Designing an antibody against immunity protein Imm1

The target was immunity protein Imm1 from Streptomyces ipomoeae, possibly one domain of it: MLARYFDPEADEPRERTVTDAAEVATLLVELTGMGAGSGRGAPALELEADNGSALSIGPTPHGDVLLWTDPLEDTFHSIGDRSREGTVVFDYFGSYTEVPMESVVPRELALGAARAFLTTGSPVTEELTFEPD

The starting antibody Fv, numbered sequentially along each chain, was: VH: EVQLQESGPSLVKPSQTLSLTCSVTGDSVTSGSWSWIRKFPGNKLEYMGYINDGGNTFYHPSLKSRISITRDTSKNQYYLQLNSVTTEDTATYYCASNAARVWGAGTTVTVSS VL: DIVLTQSPATLSVTPGDSVSLSCRASQSVKHFLHWYQQKSHESPRLLIKYTDQQHSGIPSRFSGSGSGTDFTLSINSVETEDFGMYFCQQDRRRRYTFGGGTKLEIK

This is the structural model for those sequences.
């Protein structure tokens, strides 16, 4: 599956092929270490499935934010703890992206959704809630 | 500073293969993605395709049966091969970084008998 | 393919005028819309990336706006060096496309 991210040092998008969630986890660690000096936070990773859907993972200091576009172009976001207040920031392909803290989920749940997406083209799991944008 | 320079023939006969070279300096062809773009008479631009840092290629669907983009990391070059050309392939050909931040000077290729 | 339609095809102006160039996408490209300038006998250069982000070294008179399907490049107080072709380009999906271009010419 194709994985894309924005490299803030090169100021351009990057691409590579990933085959499992362990490779996704490695990329997320690399991306978490990026973005110093850009002011936009860490770069998001976006997976593109052959069915036209995409899963974006925005790493933040508080966990990951998931954005999902299904094959019909409907968009969804992750929900973690609704009682959390404030916002988190990540770099979505050069765009400063600020989202509610309630959207943040633990890395392990984000990787579970990535595994489901790699296997089926859908990030839906029993452990993770997505809501319409 | 990244620089790109196209080289290859300026004239190709119909049904032949167009082969172009892009020489890259200031960065590695294995770092980032590298594109071929052409400009037709009448100022139309077409994104032909690219090769990413993992060596995967992506082509415009109208060209997919005829196009090949490859690279040589030892020479720091990447290549365009366009098979079975017609007069409709007459254009100025550019190599560029995938974000199109840096473009080569362009090379004009005429397809004519 | 995502079709990008630019308008007008030609825009004739006097230096000092402020102008807006339109790019419309056949389907949403989110913010993945970029603007290029190509002067006579030159290679294209990137002006604006991701809708509204000015590329390094580009004069502040160039700005971008829009989202989804409707995008605008604005030039505040056109200078004589600004005449040439302007293209929009989308990279939301791997099948990147260019608009048909707008020619900015002296009146």
């Amino acid at each position: 599956m194709l994985a894309r991210y924005f490299d803030p040092e090169a100021d351009e998008p990057r691409e590579r092929t990933v085959t499992d969630a362990a490779e996704v986890a490695t990329l997320l660690v690399e991306l978490t270490g990026m973005g110093a000096g850009s002011g936009r936070g860490a770069p998001a990773l976006e997976l593109e499935a052959d069915n036209g859907s995409a899963l974006s993972i925005g790493p933040t200091p508080h966990g990951d934010v998931l954005l999902w576009t299904d094959p019909l172009e409907d968009t969804f976001h992750s929900i973690g703890d609704r009682s959390r207040e404030g916002t988190v920031v990540f770099d979505y392909f050069g765009s400063y992206t600020e989202v509610p803290m309630e959207s943040v989920v633990p890395r392990e749940l984000a990787l579970g959704a990535a595994r489901a997406f790699l296997t089926t083209g859908s990030p839906v799991t029993e452990e993770l809630t997505f809501e319409p944008d | 500073e990244v620089q790109l320079q196209e080289s290859g023939p300026s004239l190709v006969k119909p049904s032949q293969t167009l082969s172009l070279t892009c020489s890259v300096t200031g960065d590695s062809v294995t770092s980032g993605s590298w594109s071929w773009i052409r400009k037709f008479p009448g100022n139309k631009l077409e994104y032909m395709g690219y090769i990413n840092d993992g060596g995967n290629t992506f082509y415009h669907p109208s060209l997919k049966s005829r196009i090949s983009i490859t690279r040589d990391t030892s020479k720091n070059q990447y290549y365009l091969q366009l098979n079975s050309v017609t007069t409709e392939d007459t254009a100025t050909y550019y190599c560029a970084s995938n974000a199109a931040r840096v473009w080569g000077a362009g090379t004009t290729v005429t397809v004519s008998s | 393919d995502i079709v990008l339609t630019q308008s007008p095809a030609t825009l004739s102006v006097t230096p000092g005028d402020s102008v807006s160039l339109s790019c419309r996408a056949s389907q949403s490209v989110k913010h993945f819309l970029h603007w290029y300038q190509q002067k006579s006998h030159e290679s294209p250069r990137l002006l604006i990336k991701y809708t509204d982000q000015q590329h390094s070294g580009i004069p502040s008179r160039f700005s971008g706006s829009g989202s989804g399907t409707d995008f605008t490049l604005s030039i505040n107080s056109v200078e004589t060096e600004d005449f040439g072709m302007y293209f929009c380009q989308q990279d939301r999906r791997r099948r990147y496309t260019f608009g048909g271009g707008t020619k900015l010419e002296i009146k």

None of these binders was made or tested, so all structures and binding effects are predictions.

The first round made light-chain p.Lys30Phe in CDR-L1, where the lysine hydrogen-bonded to target Thr69. Predicted binding under this replacement was severely impaired, and the starting design remained the current lead. The phenylalanine lay against target Tyr92, while nearby light-chain residues lost contacts with target Tyr92, Phe93 and Gly94. The ring may have crowded its neighbours.

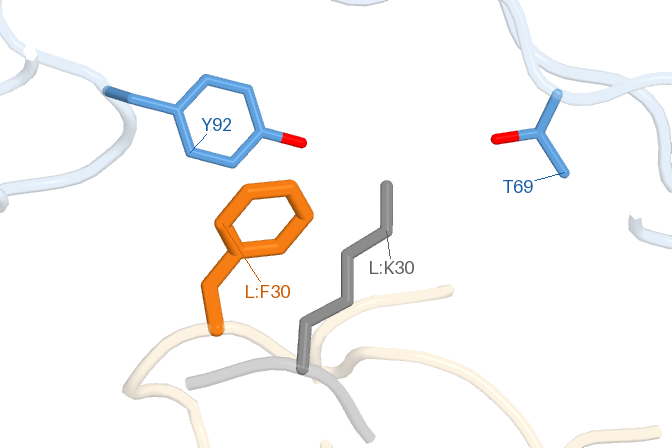
Light-chain p.Lys30Phe with target Thr69 and Tyr92, showing the old side chain in gray, the new in orange and target residues in blue. Here and below, any dashes link polar atoms that lie close in one sampled model; the description keeps to bonds found in a majority of the models.

Next came light-chain p.Arg94Phe in CDR-L3, where the arginine rested against target Leu2. Computed affinity turned out lower, and the arginine stayed. The phenylalanine only grazed target Glu48, suggesting that a rigid hydrophobic ring fitted this acidic edge poorly.

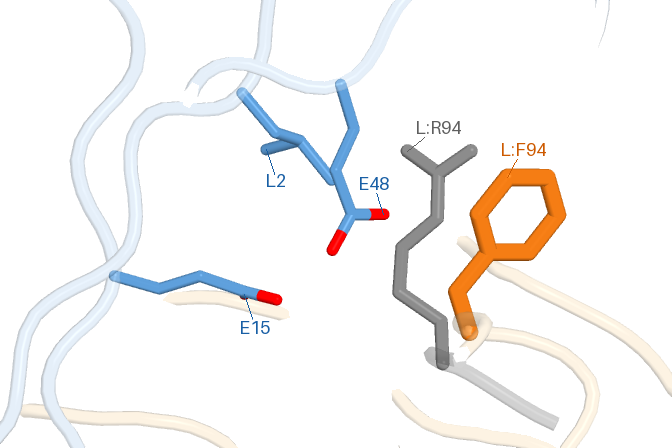
Light-chain p.Arg94Phe with target Leu2, Glu15 and Glu48.

Heavy-chain p.Phe58Ser changed a CDR-H2 ring that also leaned on target Leu2. Versus the current lead, it was predicted to bind far worse and was dropped. The variant could not be placed reliably on the target, perhaps because serine was too small and polar to cover the leucine.

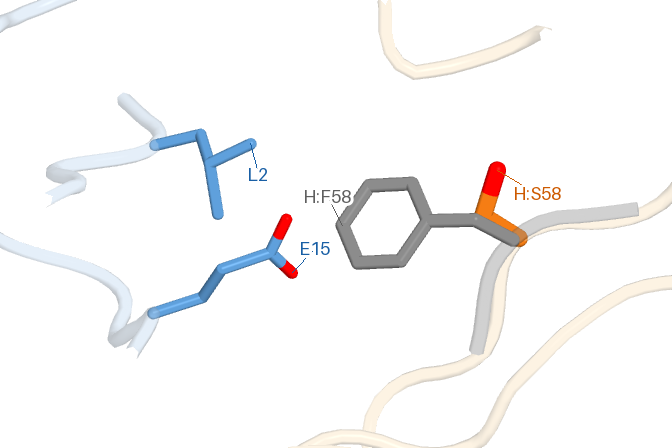
Heavy-chain p.Phe58Ser, laid onto the earlier design's pose, with target Leu2 and Glu15.

Heavy-chain p.Arg101Gly removed a CDR-H3 side chain that just brushed target Asp11. Modelled binding was impaired, so the arginine was retained. Glycine made no lasting contact. So faint a touch hardly explained the loss, though glycine may have loosened the loop.

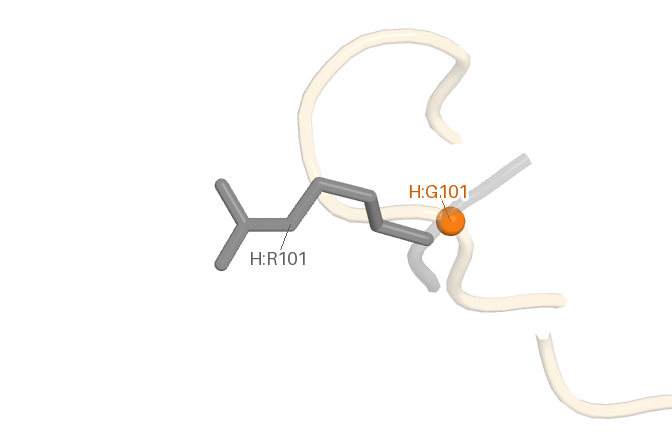
Heavy-chain p.Arg101Gly, with the old binder laid onto the new pose and no target residue close enough to draw.

The fifth round paired heavy-chain p.Ser31Gly with light-chain p.Gln53Arg. The CDR-H1 serine skimmed target Arg14, while the CDR-L2 glutamine sat against target Gly94 and hydrogen-bonded to its backbone. Predicted affinity turned out higher, and the pair became the current lead. The glycine remained marginal, while the arginine formed a salt bridge with target Asp11, despite lying near the like-charged target Arg40. The bridge plausibly helped, but this round could not separate the replacements.

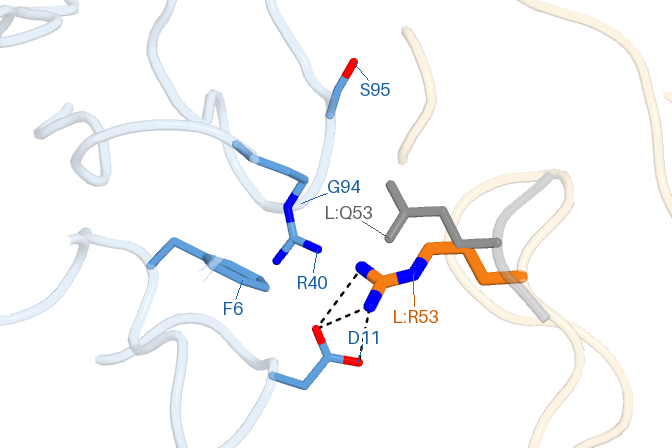
Light-chain p.Gln53Arg with target Phe6, Asp11, Arg40, Gly94 and Ser95.

Heavy-chain p.Asn52Ile/p.Gly54Asp in CDR-H2 then arrived with light-chain p.Phe32His in CDR-L1. The asparagine touched and hydrogen-bonded to target Glu15, the glycine had no regular partner, and the phenylalanine nestled against target Tyr92 and Phe93. Versus the current lead, the combination was expected to bind better, and all three were carried forward.

The isoleucine lay along target Glu15 and Arg16, and the aspartate hydrogen-bonded to the side chain and backbone of target Thr17. The histidine kept the aromatic contacts and added a hydrogen bond to target Tyr92. Any of these could have contributed.

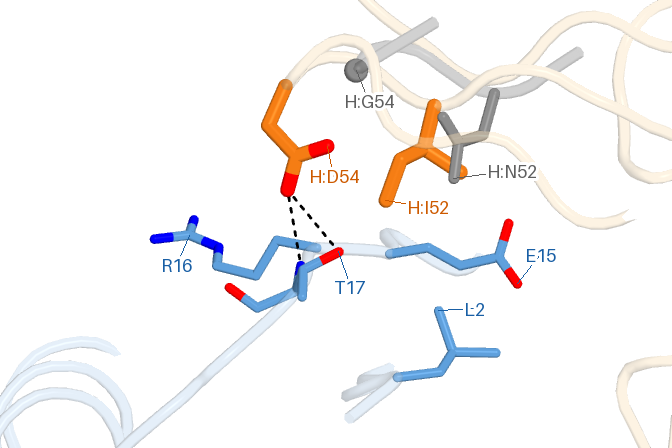
Heavy-chain p.Asn52Ile/p.Gly54Asp with target Leu2, Glu15, Arg16 and Thr17.

Round seven combined heavy-chain p.Ile52Ala, shortening the side chain beside target Glu15 and Arg16, with light-chain p.Tyr50Phe, changing a CDR-L2 ring that met target Phe6 and Phe93. Predicted binding was heavily impaired, and neither was kept. No dependable binding arrangement emerged. The lost isoleucine bulk, the lost tyrosine hydroxyl or both might have been responsible.

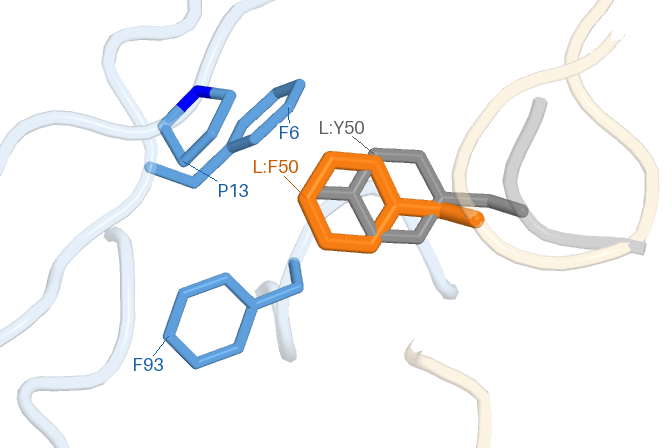
Light-chain p.Tyr50Phe with target Phe6, Pro13 and Phe93.

Light-chain p.Arg53Gln restored the original residue in place of the arginine paired with target Asp11. Computed affinity following the reversal was lower, so the arginine stayed. Glutamine recovered its contacts with target Gly94 but gave up the salt bridge. This supported a role for positive charge here, although contacts also shifted in the heavy chain.

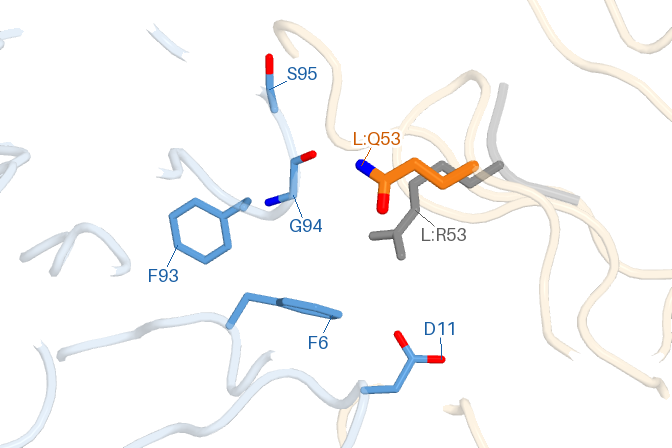
Light-chain p.Arg53Gln with target Phe6, Asp11, Phe93, Gly94 and Ser95.

Heavy-chain p.Phe58Tyr added a hydroxyl to the ring beside target Leu2. Versus the current lead, it was modelled to bind worse and was set aside. Tyrosine still touched the leucine, so the contacts did not explain the drop. Taken with the serine result, it suggested a preference for a large, wholly nonpolar side chain.

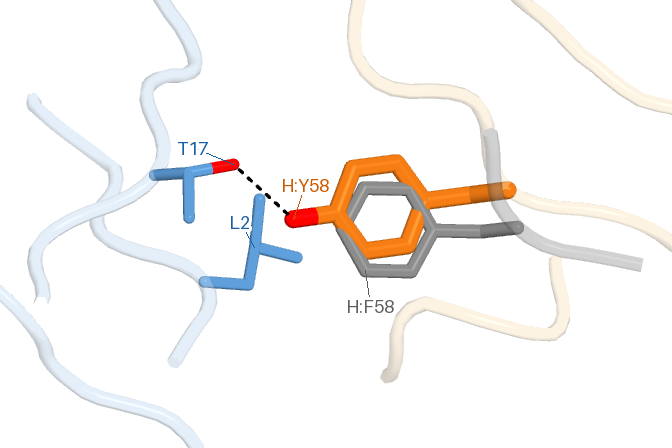
Heavy-chain p.Phe58Tyr with target Leu2 and Thr17.

Light-chain p.His31Asn altered a CDR-L1 histidine that lay against target Tyr92, Phe93 and Ser95 and hydrogen-bonded to the backbone of the first two. Predicted binding was improved, making this the current lead. Asparagine kept the contact with target Tyr92 and the bond to the backbone of target Phe93. Elsewhere, heavy-chain Ala99 took over from Arg101 beside target Glu12, and light-chain Arg53 reached target Phe6. The smaller residue may have let the antibody settle more comfortably.

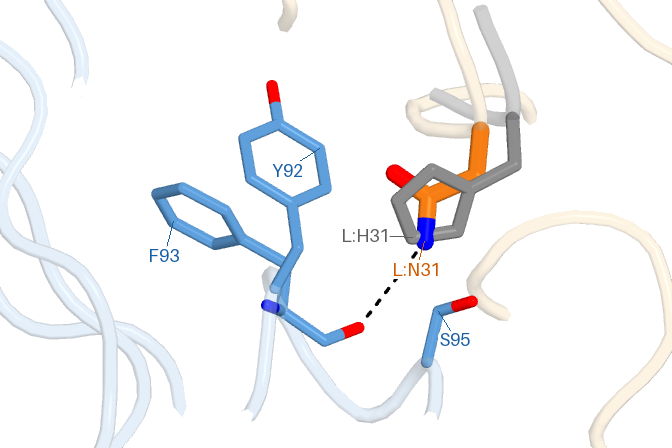
Light-chain p.His31Asn with target Tyr92, Phe93 and Ser95.

Light-chain p.His32Phe reverted the histidine that touched target Tyr92 and Phe93 and hydrogen-bonded to the former. Expected affinity turned out much lower, and histidine was retained. Phenylalanine met both rings but could not make the hydrogen bond, and light-chain Asn31 and Tyr50 each lost contact with a target ring. The histidine's polar nitrogens probably helped align this patch.

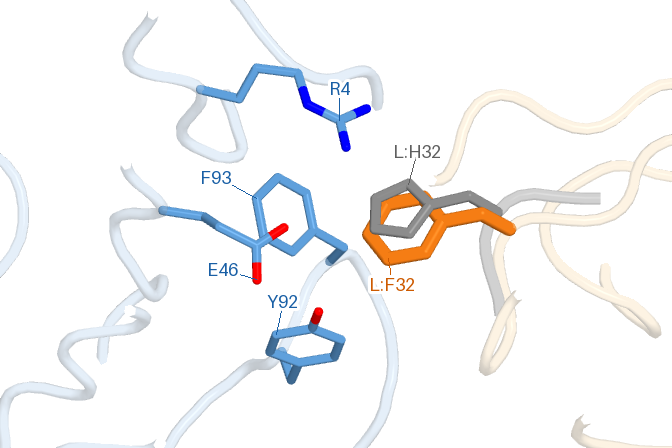
Light-chain p.His32Phe with target Arg4, Glu46, Tyr92 and Phe93.

Light-chain p.Arg92Tyr changed a CDR-L3 residue that formed a salt bridge with target Glu46 and bonded through its backbone to target Arg4. Versus the current lead, it was predicted to bind about equally well and was not adopted. The backbone bond survived while the salt bridge vanished, suggesting that the charge was dispensable.

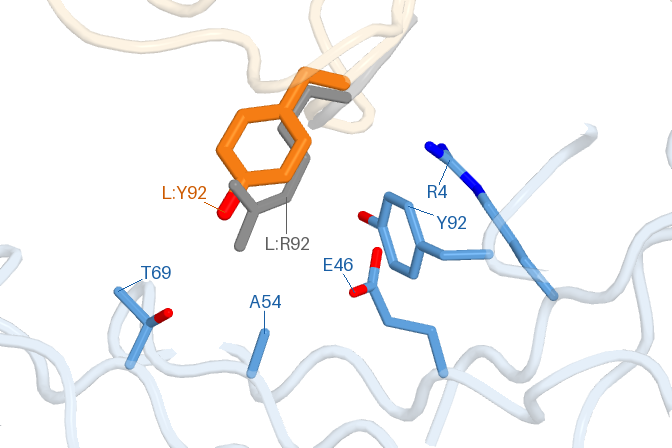
Light-chain p.Arg92Tyr with target Arg4, Glu46, Ala54, Thr69 and Tyr92.

Light-chain p.Tyr50Leu revisited the ring resting on target Phe6 and Phe93. Modelled binding was impaired, and tyrosine stayed. Leucine reached both target residues, so the contacts offered no clear cause. Tyrosine's flat shape or its hydroxyl may have mattered.

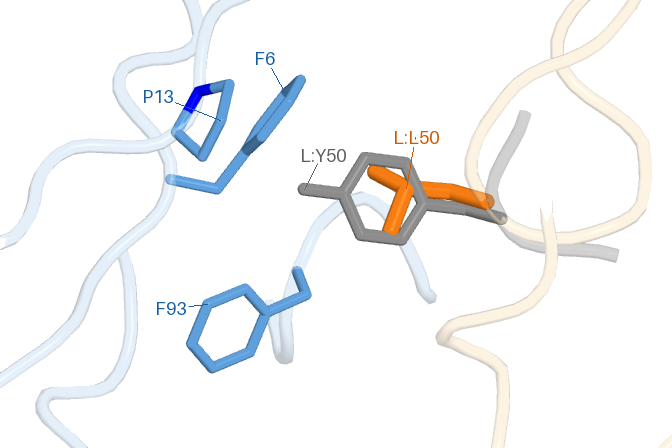
Light-chain p.Tyr50Leu with target Phe6, Pro13 and Phe93.

Light-chain p.His32Asn put a small amide in place of the ring engaging target Tyr92 and Phe93. Predicted affinity fell steeply, and the current lead stood. Asparagine held no consistent contact with the target. Together with the phenylalanine result, this implied that the site needed both a ring and hydrogen-bonding ability.

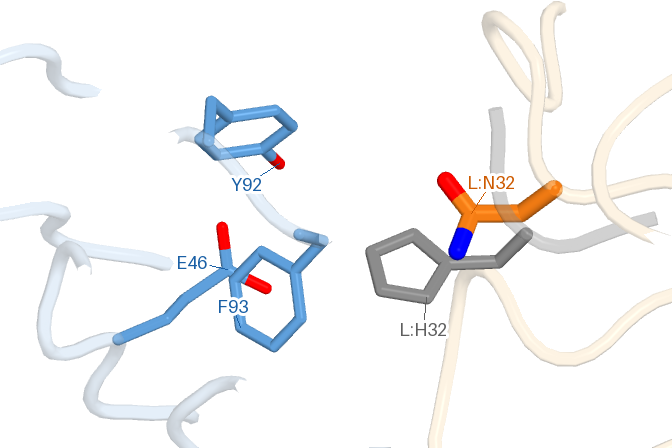
Light-chain p.His32Asn with target Glu46, Tyr92 and Phe93.

Heavy-chain p.Gly32Arg in CDR-H1 was tried with light-chain p.Arg93Gly/p.Arg94Ala in CDR-L3. The glycine had no stable contact. Light-chain Arg93 bonded to the backbone of target Gly52 and paired with target Glu73, while light-chain Arg94 engaged target Glu48 and Asp50. Versus the current lead, the variant was computed to bind about as well and was not carried forward.

The shortened light-chain residues only skirted the target, but the new heavy-chain arginine formed a salt bridge with target Glu12. Gains may have offset losses, or the original salt bridges may have contributed little, as is common for exposed charge pairs.

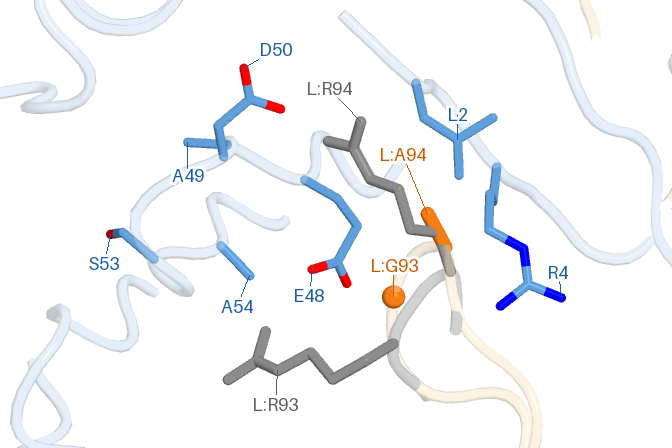
Light-chain p.Arg93Gly/p.Arg94Ala with target Leu2, Arg4, Glu48, Ala49, Asp50, Ser53 and Ala54.

Heavy-chain p.Ala100Ser changed a CDR-H3 alanine in glancing contact with target Glu12. Predicted binding was improved, and the serine was kept. It touched the glutamate just as lightly, leaving the gain unexplained, though a hydroxyl might suit the charged surroundings.

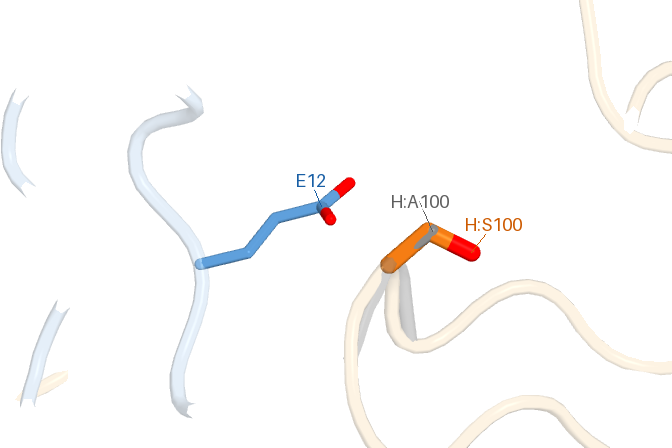
Heavy-chain p.Ala100Ser with target Glu12.

That variant was the best overall, with a confidently modelled interface and far better predicted binding than the start. It carried heavy-chain p.Ser31Gly/p.Asn52Ile/p.Gly54Asp/p.Ala100Ser and light-chain p.His31Asn/p.Phe32His/p.Gln53Arg.

Its sequence was: VH: EVQLQESGPSLVKPSQTLSLTCSVTGDSVTGGSWSWIRKFPGNKLEYMGYIIDDGNTFYHPSLKSRISITRDTSKNQYYLQLNSVTTEDTATYYCASNASRVWGAGTTVTVSS VL: DIVLTQSPATLSVTPGDSVSLSCRASQSVKNHLHWYQQKSHESPRLLIKYTDRQHSGIPSRFSGSGSGTDFTLSINSVETEDFGMYFCQQDRRRRYTFGGGTKLEIK

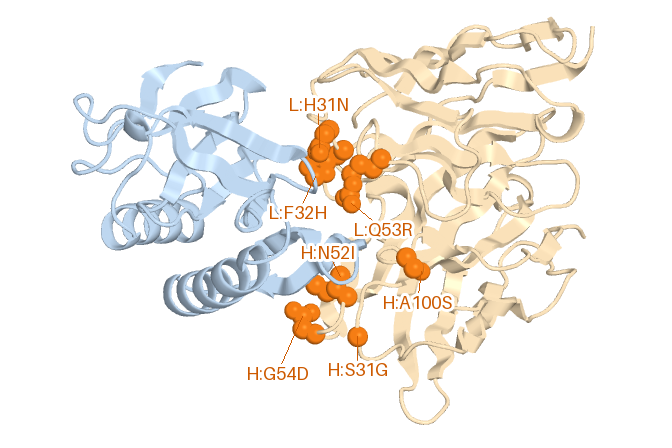
The final complex, with the target pale blue, the binder pale orange and side chains that differ from the start as orange spheres.

The predictions favored a close fit around target Tyr92, Phe93 and Phe6. In the light chain, that meant a hydrogen-bonding histidine ring at 32, a compact asparagine at 31 and tyrosine at 50, with a positive arginine at 53 facing target Asp11. In the heavy chain, they favored nonpolar phenylalanine at 58 over target Leu2, serine at 100 and arginine rather than glycine at 101. Heavy-chain Ile52 and Asp54 supplied bulk and hydrogen bonds along target Glu15 to Thr17, though neither was tried alone.

The CDR-L3 salt bridges appeared more negotiable. The predictions argued against phenylalanine at light-chain 30, 32 or 94, asparagine at light-chain 32, leucine at light-chain 50, and serine or tyrosine at heavy-chain 58.